# Exploring side-chain swaps in an antibody against aspartate 1-decarboxylase

The target was bacterial aspartate 1-decarboxylase: MLSVFLKAKLHHLTVTAAELNYQGSLTLDPDFMEMVGLRQFEKILVANLENGERFETYAIAGHRGSKVCCLNGATAHKGAVGDRVIVFSFCMLDEAEIESHQPRIAVFGDANAVIRRSPI

Starting antibody Fv, with heavy (HC) and light (LC) chains each numbered sequentially: VH: EVQLVQSGAEVKKPGESLKISCKGSGYTSTALLFGWVRQMPGKGLEWMGMIFSFLGNIYYSEKFKVQVTISADKSISTAYLQWSSLKASDTAMYYCARGSIGRPGGYDYWGQGTLVTVSS VL: DIVMTQTPLSLSVTPGQPASISCRSSQSLVDEFGFKYLHWYLQKPGQSPQLLIYEVSNRFSGVPDRFSGSGSGTDFTLKISRVEAEDVGVYYCMQSLGVSYTFGQGTKVEIK

Predicted structure:
């Protein structure tokens, strides 16, 4: 039996841009993606702290070092520049994998500076 | 039409300070980066550094990181390059260039250049 | 820092003849997803640099189809199928991998 578990979380990212005319996705700095093992085109759930919206999309890597979090296409209707969001991805684990599983989490502060990560 | 307009030519003496500007227009996105490029007389192009306009995060070439300061004012779409104490060896043409926060980066539009002459 | 090496540094071409410029990087500029971090710029005499080719092979708006780019990994080539008088200037490759960009030395193209 496979169960769904948290794989990756980017906690409290600030939206830095919203581009309605781009293909629907969330553009993220690859530094952020690598911190939590999030990959190009990986399916993600996004929760917007400011308006309560929750939506699914996929991750696209932007320019490294940009600290970008950009709402593209239809997702641009789900938030605004300056909103804080949480980005999740999930994995399916077999019973033997559960005990050793550690989700990878990064927590962000002002200007998308990384405050802490787990596991280190 | 996308345009980058740089401040006018400067003639300075060694030891003086200087701040030159690059104002962008013809676009509405704030999801951009601005780079500064030096060209010494008769020489090739040298990348000096770049700034991502929304969060203001800055990256310098190792050669230039203690010699100049890069900054921006996003409210007027303007990037700046600044010296606290000019040297005769700073005599050069200085270009600004614009790029996207998307992968793979690079520059699509360039300013007209600002000639800086430092002589006694 | 990624080192960009252009060859030749100078090229004298008879009008209507082809020209080829090589650019080599010290690291791969094409990632596992196919993103390409190599661009070509032309600086005509007395002008600012202008984007010519982006992402190895894509011509920027208004660039004639006699210009083409190719390559992968660490080796890249700009070709001009028939050089015209307006093509005179200095050609630069540039890498945009990461947070520290680098230009090649430039290749001066002249008409003989």

All structures here were computed, and all binding outcomes were predicted from them rather than measured.

## Step 1: HC G102I, HC G106F and LC F33Y

With HC G102I, HC G106F and LC F33Y, predicted affinity rose. In CDR-H3, HC Gly102 had only grazed the target, whereas isoleucine lay against target Glu19, Tyr22 and Cys70. In CDR-L1, LC Phe33 had rested on target Gln40. Tyrosine kept that contact, reached target Pro30 and Ala61, and formed a hydrogen bond to target Glu34 and a backbone hydrogen bond with Gln40. HC Thr30 also gained a bond to the backbone of target Thr16.

HC position 106 made no lasting contact either way. The added nonpolar bulk at HC 102 and the hydroxyl at LC 33 were thus the likelier contributors, though neither was tested alone. All three swaps entered the template, the best design so far.

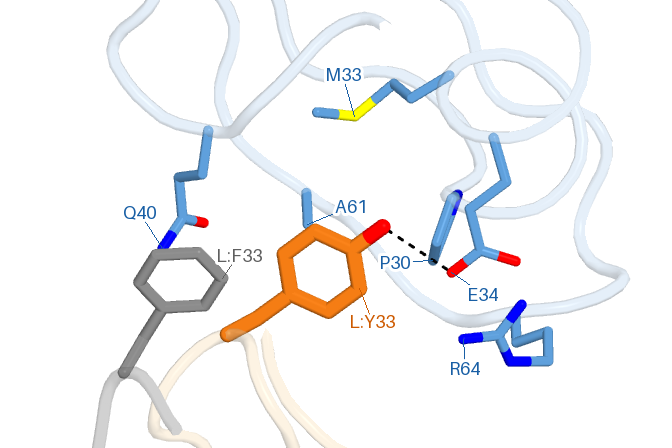
LC F33Y near target Pro30, Glu34, Gln40 and Ala61, with the old side chain gray, the new one orange and target residues blue. Each close-up shows one of several predicted models, with close polar atoms joined by dashes; the text follows the consensus of the predictions, so the two can differ.

## Step 2: HC S29R, HC Y59T and LC F35W

Combining HC S29R, HC Y59T and LC F35W gave a far poorer predicted binder. In the template, HC Ser29 hydrogen-bonded to target Glu19, HC Tyr59 to the backbone of target Gly65, and LC Phe35 touched target Ala61. The variant could not be placed reliably, so its contacts were unknown. Threonine may have been too short to replace tyrosine, or the larger residues may not have fitted. The template was kept.

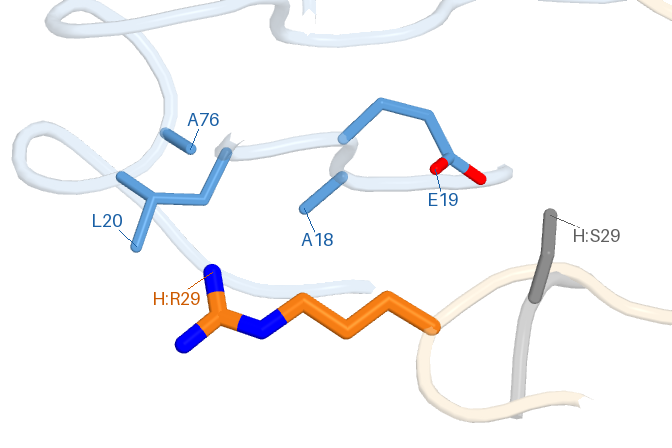
HC S29R near target Glu19 and Leu20, with the variant overlaid on the template's pose.

## Step 3: HC P104T

The single swap HC P104T was predicted to be strongly deleterious and was dropped. This CDR-H3 proline had no stable target contact, and threonine only brushed target His63. HC Ile101 lost its packing against His63, although CDR-L3 gained contacts with target His63 and Gly65. Proline restricts the backbone, so it may have held the loop in a useful shape.

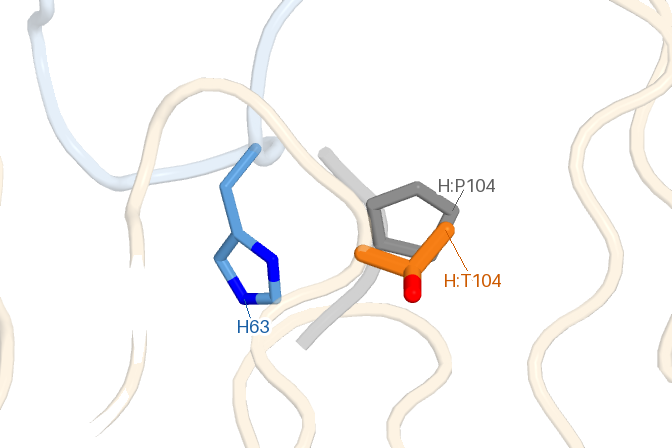
HC P104T beside target His63.

## Step 4: LC G98Y and LC V99E

The CDR-L3 pair LC G98Y and LC V99E underperformed by a wide margin in silico. Both original residues had merely skimmed the target. The new tyrosine leaned on target Arg64, but the glutamate hardly reached it despite their opposite charges. Meanwhile, LC Tyr33 lost its hydrogen bonds with target Glu34 and Gln40, and HC Ile101 its packing with target His63. The new contact apparently cost more valuable ones, and neither swap was retained.

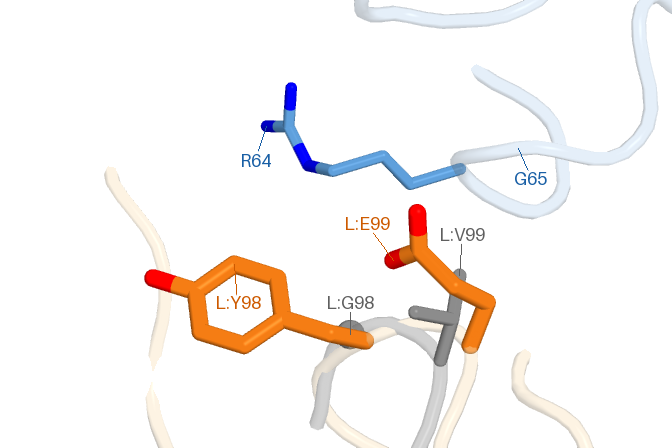
LC G98Y and LC V99E next to target Arg64 and Gly65.

## Step 5: HC F52H

With HC F52H, predicted affinity fell sharply, leaving the template unchanged. HC Phe52 in CDR-H2 had covered target His63, Gly65 and Ser66. No trustworthy complex emerged for the variant. Histidine is aromatic but smaller and more polar, which suggested that this stretch of target loop favored a broad, nonpolar ring.

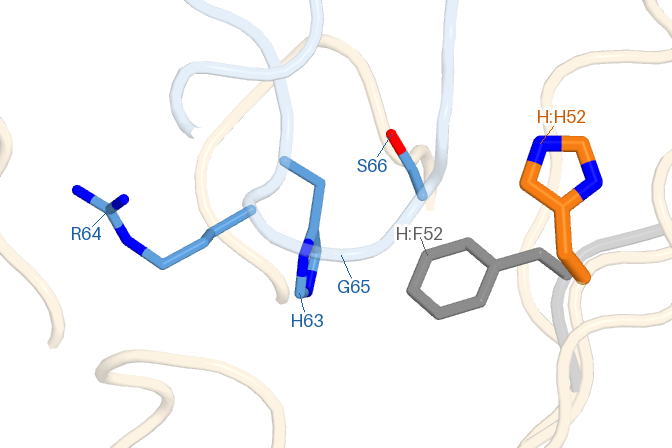
HC F52H by target His63, Gly65 and Ser66, superimposed on the template's pose.

## Step 6: HC S29A, HC T30Y and LC G98F

A variant carrying HC S29A, HC T30Y and LC G98F was predicted to bind much more weakly and was set aside. In CDR-H1, HC Ser29 and Thr30 had hydrogen-bonded to target Glu19 and the Thr16 backbone, respectively, while LC Gly98 scarcely met target His63. Alanine removed a bonding hydroxyl, and the new rings may have crowded the interface. With the variant's placement uncertain, these possibilities could not be separated.

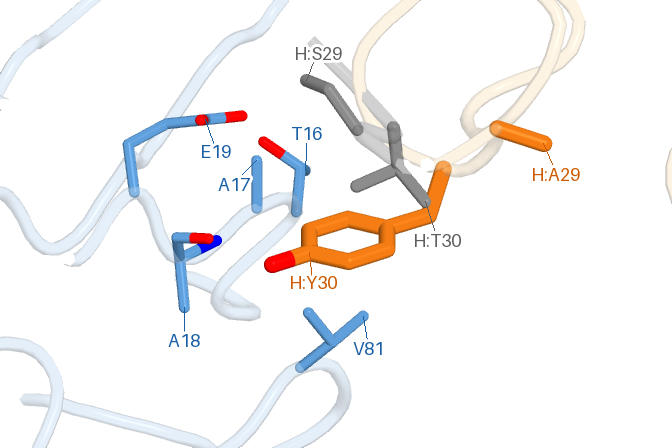
HC T30Y and HC S29A near target Thr16 and Glu19, overlaid on the template's pose.

## Step 7: HC F52N, HC I101V and HC R103K

Together, HC F52N, HC I101V and HC R103K were predicted to be highly deleterious. HC Asn52 held none of the ring's contacts. HC Val101 lacked isoleucine's backbone-to-backbone hydrogen bond with target His63 and only grazed target Ser66 and Val68. HC position 103 was marginal before and after. The CDR-H1 hydrogen bonds also disappeared, and new contacts elsewhere evidently did not compensate. No single swap could be blamed from this step, and the template stood.

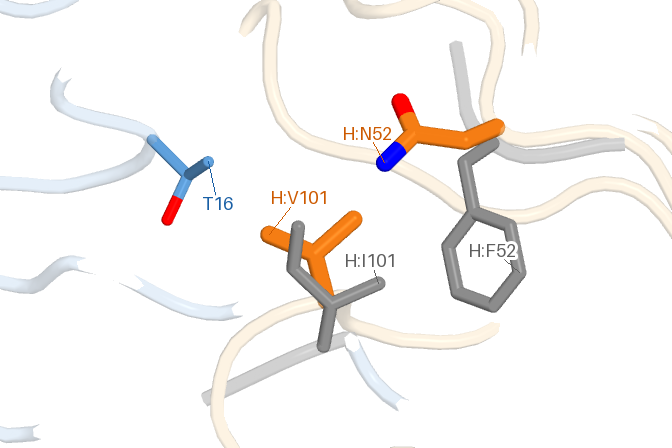
HC I101V and HC F52N with target Thr16, the old binder overlaid on the new pose.

## Step 8: HC S29F, HC I101T and HC I102G

Introducing HC S29F, HC I101T and HC I102G made predicted affinity fall steeply. HC Phe29 lost serine's bond to target Glu19. HC Thr101 kept the backbone bond with target His63, but its packing shrank to target Ser66. Restoring HC Gly102 gave up the contacts with target Glu19, Tyr22 and Cys70. Each swap removed something, so the losses plausibly added up, and none was adopted.

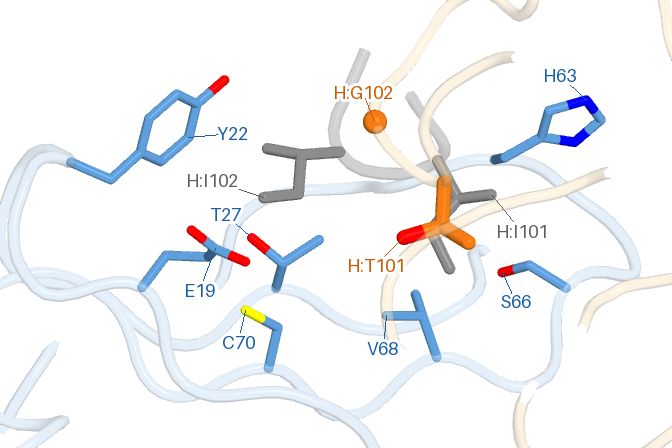
HC I101T and HC I102G among target Glu19, Tyr22, His63, Ser66, Val68 and Cys70.

## Step 9: HC F52N

On its own, HC F52N produced a much poorer predicted binder and was discarded. Where phenylalanine had spanned target His63, Gly65 and Ser66, asparagine made only glancing contact with Ser66. Its neighbors loosened too: HC Leu55 left target Lys67 and Asn112, and HC Asn57 lost its bond to the target Gly65 backbone. The ring therefore seemed to help seat CDR-H2, and its removal could have accounted for much of the decline in step 7.

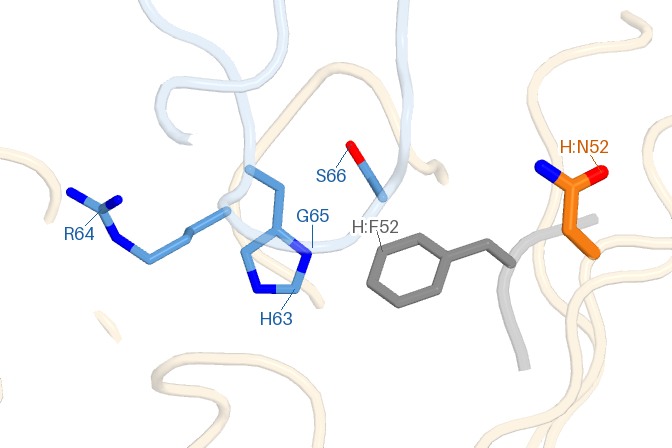
HC F52N facing target His63, Gly65 and Ser66.

## Step 10: HC S29N, HC F52N and HC F54V

The set HC S29N, HC F52N and HC F54V underperformed in silico, so the template remained. HC Asn29 did not keep the bond to target Glu19, and HC Asn52 again just brushed target Ser66. HC Phe54 had contacted target Thr16 and Val81, but valine retained only Val81. The antibody shifted, gaining contacts with target Thr14 and Ala17 while losing hydrogen bonds to the Thr16 and Gly65 backbones. Why the penalty was milder than for HC F52N alone was unclear.

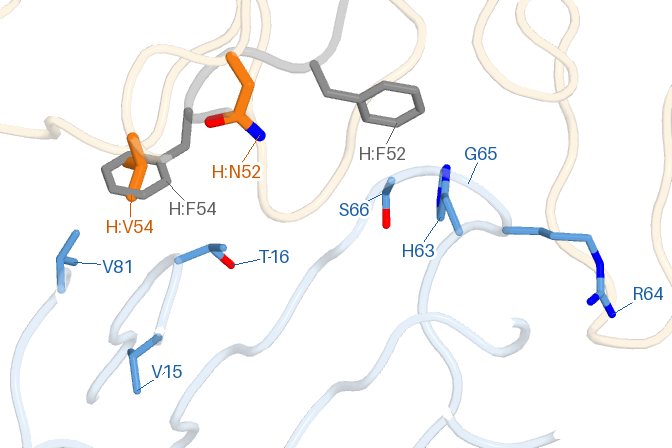
HC F54V and HC F52N with target Thr16, His63, Ser66 and Val81.

## Step 11: HC L55V

HC L55V was predicted to be neutral. Leucine at this CDR-H2 position had touched target Thr16, Lys67, Ala111 and Asn112, and the shorter valine kept Lys67 and Ala111. The forfeited contacts apparently contributed little. With nothing gained, the template kept leucine.

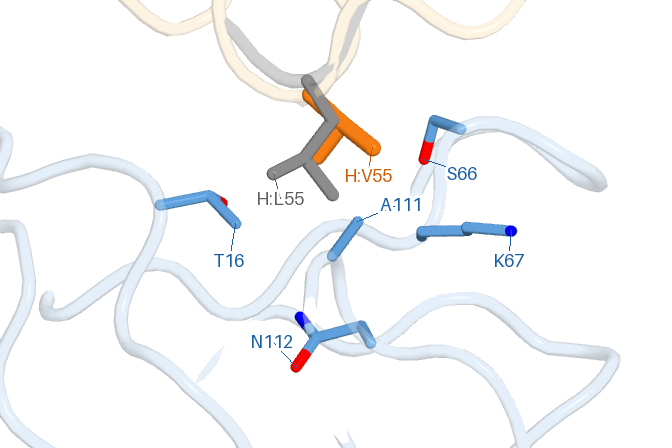
HC L55V near target Thr16, Lys67, Ala111 and Asn112.

## Step 12: HC I101V

With HC I101V alone, the antibody was predicted to bind more tightly and became the new template. Valine preserved isoleucine's backbone bond with target His63 and its packing against His63, Ser66 and Val68, so the contacts did not explain the gain. Perhaps the smaller branched side chain fitted with less strain. The same swap had appeared in step 7, showing how a combination can conceal a useful change.

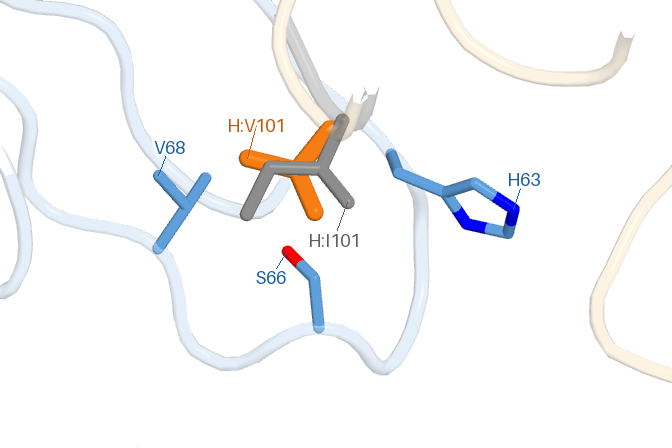
HC I101V against target His63, Ser66 and Val68.

## Step 13: HC L32Y and HC L55F

Pairing HC L32Y with HC L55F gave a design that outperformed the template in silico. HC position 32 in CDR-H1 had no persistent target contact with either residue. HC Phe55 kept all of leucine's partners and extended to target Thr14. Broader coverage by the ring was a plausible cause, although an indirect effect of HC Tyr32 could not be excluded. Both swaps were carried forward.

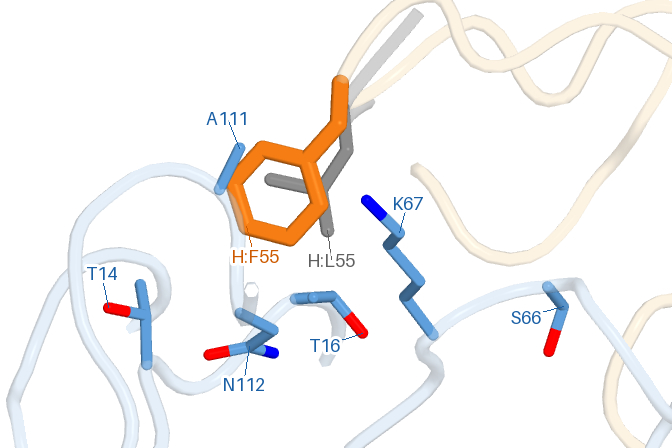
HC L55F among target Thr14, Thr16, Lys67, Ala111 and Asn112.

## Step 14: HC F52E, HC Y59H and HC V101E

After HC F52E, HC Y59H and HC V101E, predicted affinity fell far below that of the template, which was retained. All three original residues had engaged the target segment from His63 to Val68, and the variant yielded no dependable binding geometry. Burying charged glutamates in place of nonpolar side chains was probably costly, and histidine may have missed tyrosine's bond to the target Gly65 backbone.

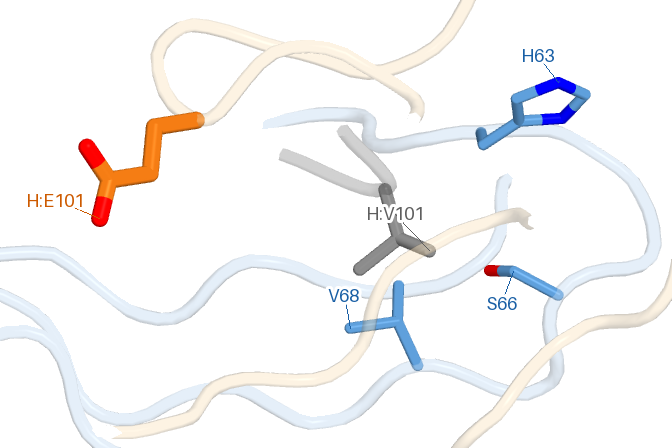
HC V101E near target His63, Ser66 and Val68, superimposed on the template's pose.

## Step 15: HC S29D and HC P104R

HC S29D with HC P104R was predicted to be deleterious, and neither was kept. HC Asp29 lost serine's bond to target Glu19, possibly through repulsion between the acids. HC Pro104, which in this template rested on target Gly62 and His63, gave way to an arginine that hydrogen-bonded to the backbone of target Ala61 and Gly62. However, LC Tyr33 lost its contact with target Pro30 and its bonds with Glu34 and Gln40, a trade resembling that of step 4.

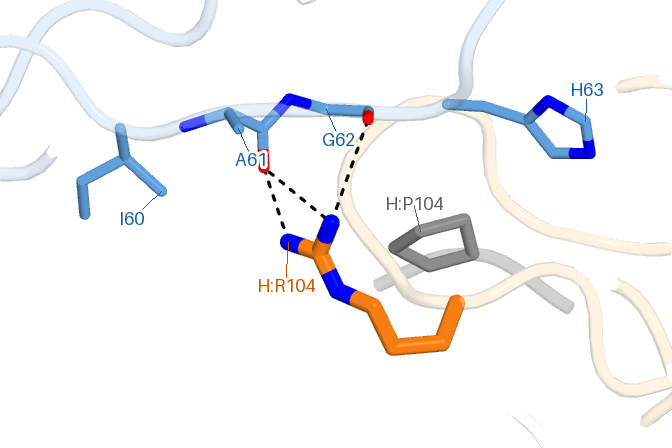
HC P104R alongside target Ala61, Gly62 and His63.

## The resulting design

The best design came from step 13 and was a far better predicted binder than the start. It carried HC L32Y, L55F, I101V, G102I and G106F, plus LC F33Y.

Its sequence: VH: EVQLVQSGAEVKKPGESLKISCKGSGYTSTAYLFGWVRQMPGKGLEWMGMIFSFFGNIYYSEKFKVQVTISADKSISTAYLQWSSLKASDTAMYYCARGSVIRPGFYDYWGQGTLVTVSS VL: DIVMTQTPLSLSVTPGQPASISCRSSQSLVDEYGFKYLHWYLQKPGQSPQLLIYEVSNRFSGVPDRFSGSGSGTDFTLKISRVEAEDVGVYYCMQSLGVSYTFGQGTKVEIK

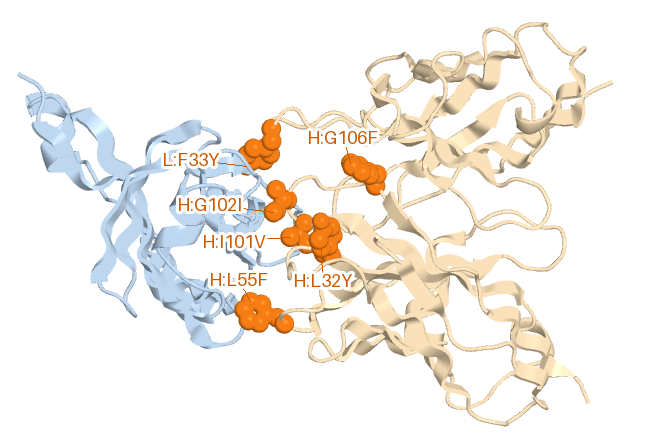
The whole final complex, with the target pale blue, the binder pale orange and side chains that differ from the start as orange spheres.

## What this target wants from a binder

The predictions favored a close grip on the target loop from His63 to Val68. That meant phenylalanine at HC 52, a compact nonpolar valine at HC 101 with its backbone bonded to target His63, and hydrogen bonds from HC Asn57 and Tyr59 to the target Gly65 backbone. LC Tyr101 also bonded to target His63, though like HC Asn57 it was never varied.

Around that core, the favored designs had isoleucine at HC 102, proline at HC 104, tyrosine at LC 33, and small hydroxyl side chains at HC 29 and 30 facing target Glu19 and Thr16. Nonpolar residues suited HC 54 and 55, with 55 tolerating several sizes. Many of these preferences came from combined swaps and were less certain than those at HC 52, 101 and 104.

The predictions argued against polar replacements for HC Phe52, charge in the nonpolar core, replacing HC Pro104, and new contacts gained at the expense of the hydrogen bonds made by CDR-H1 or LC Tyr33.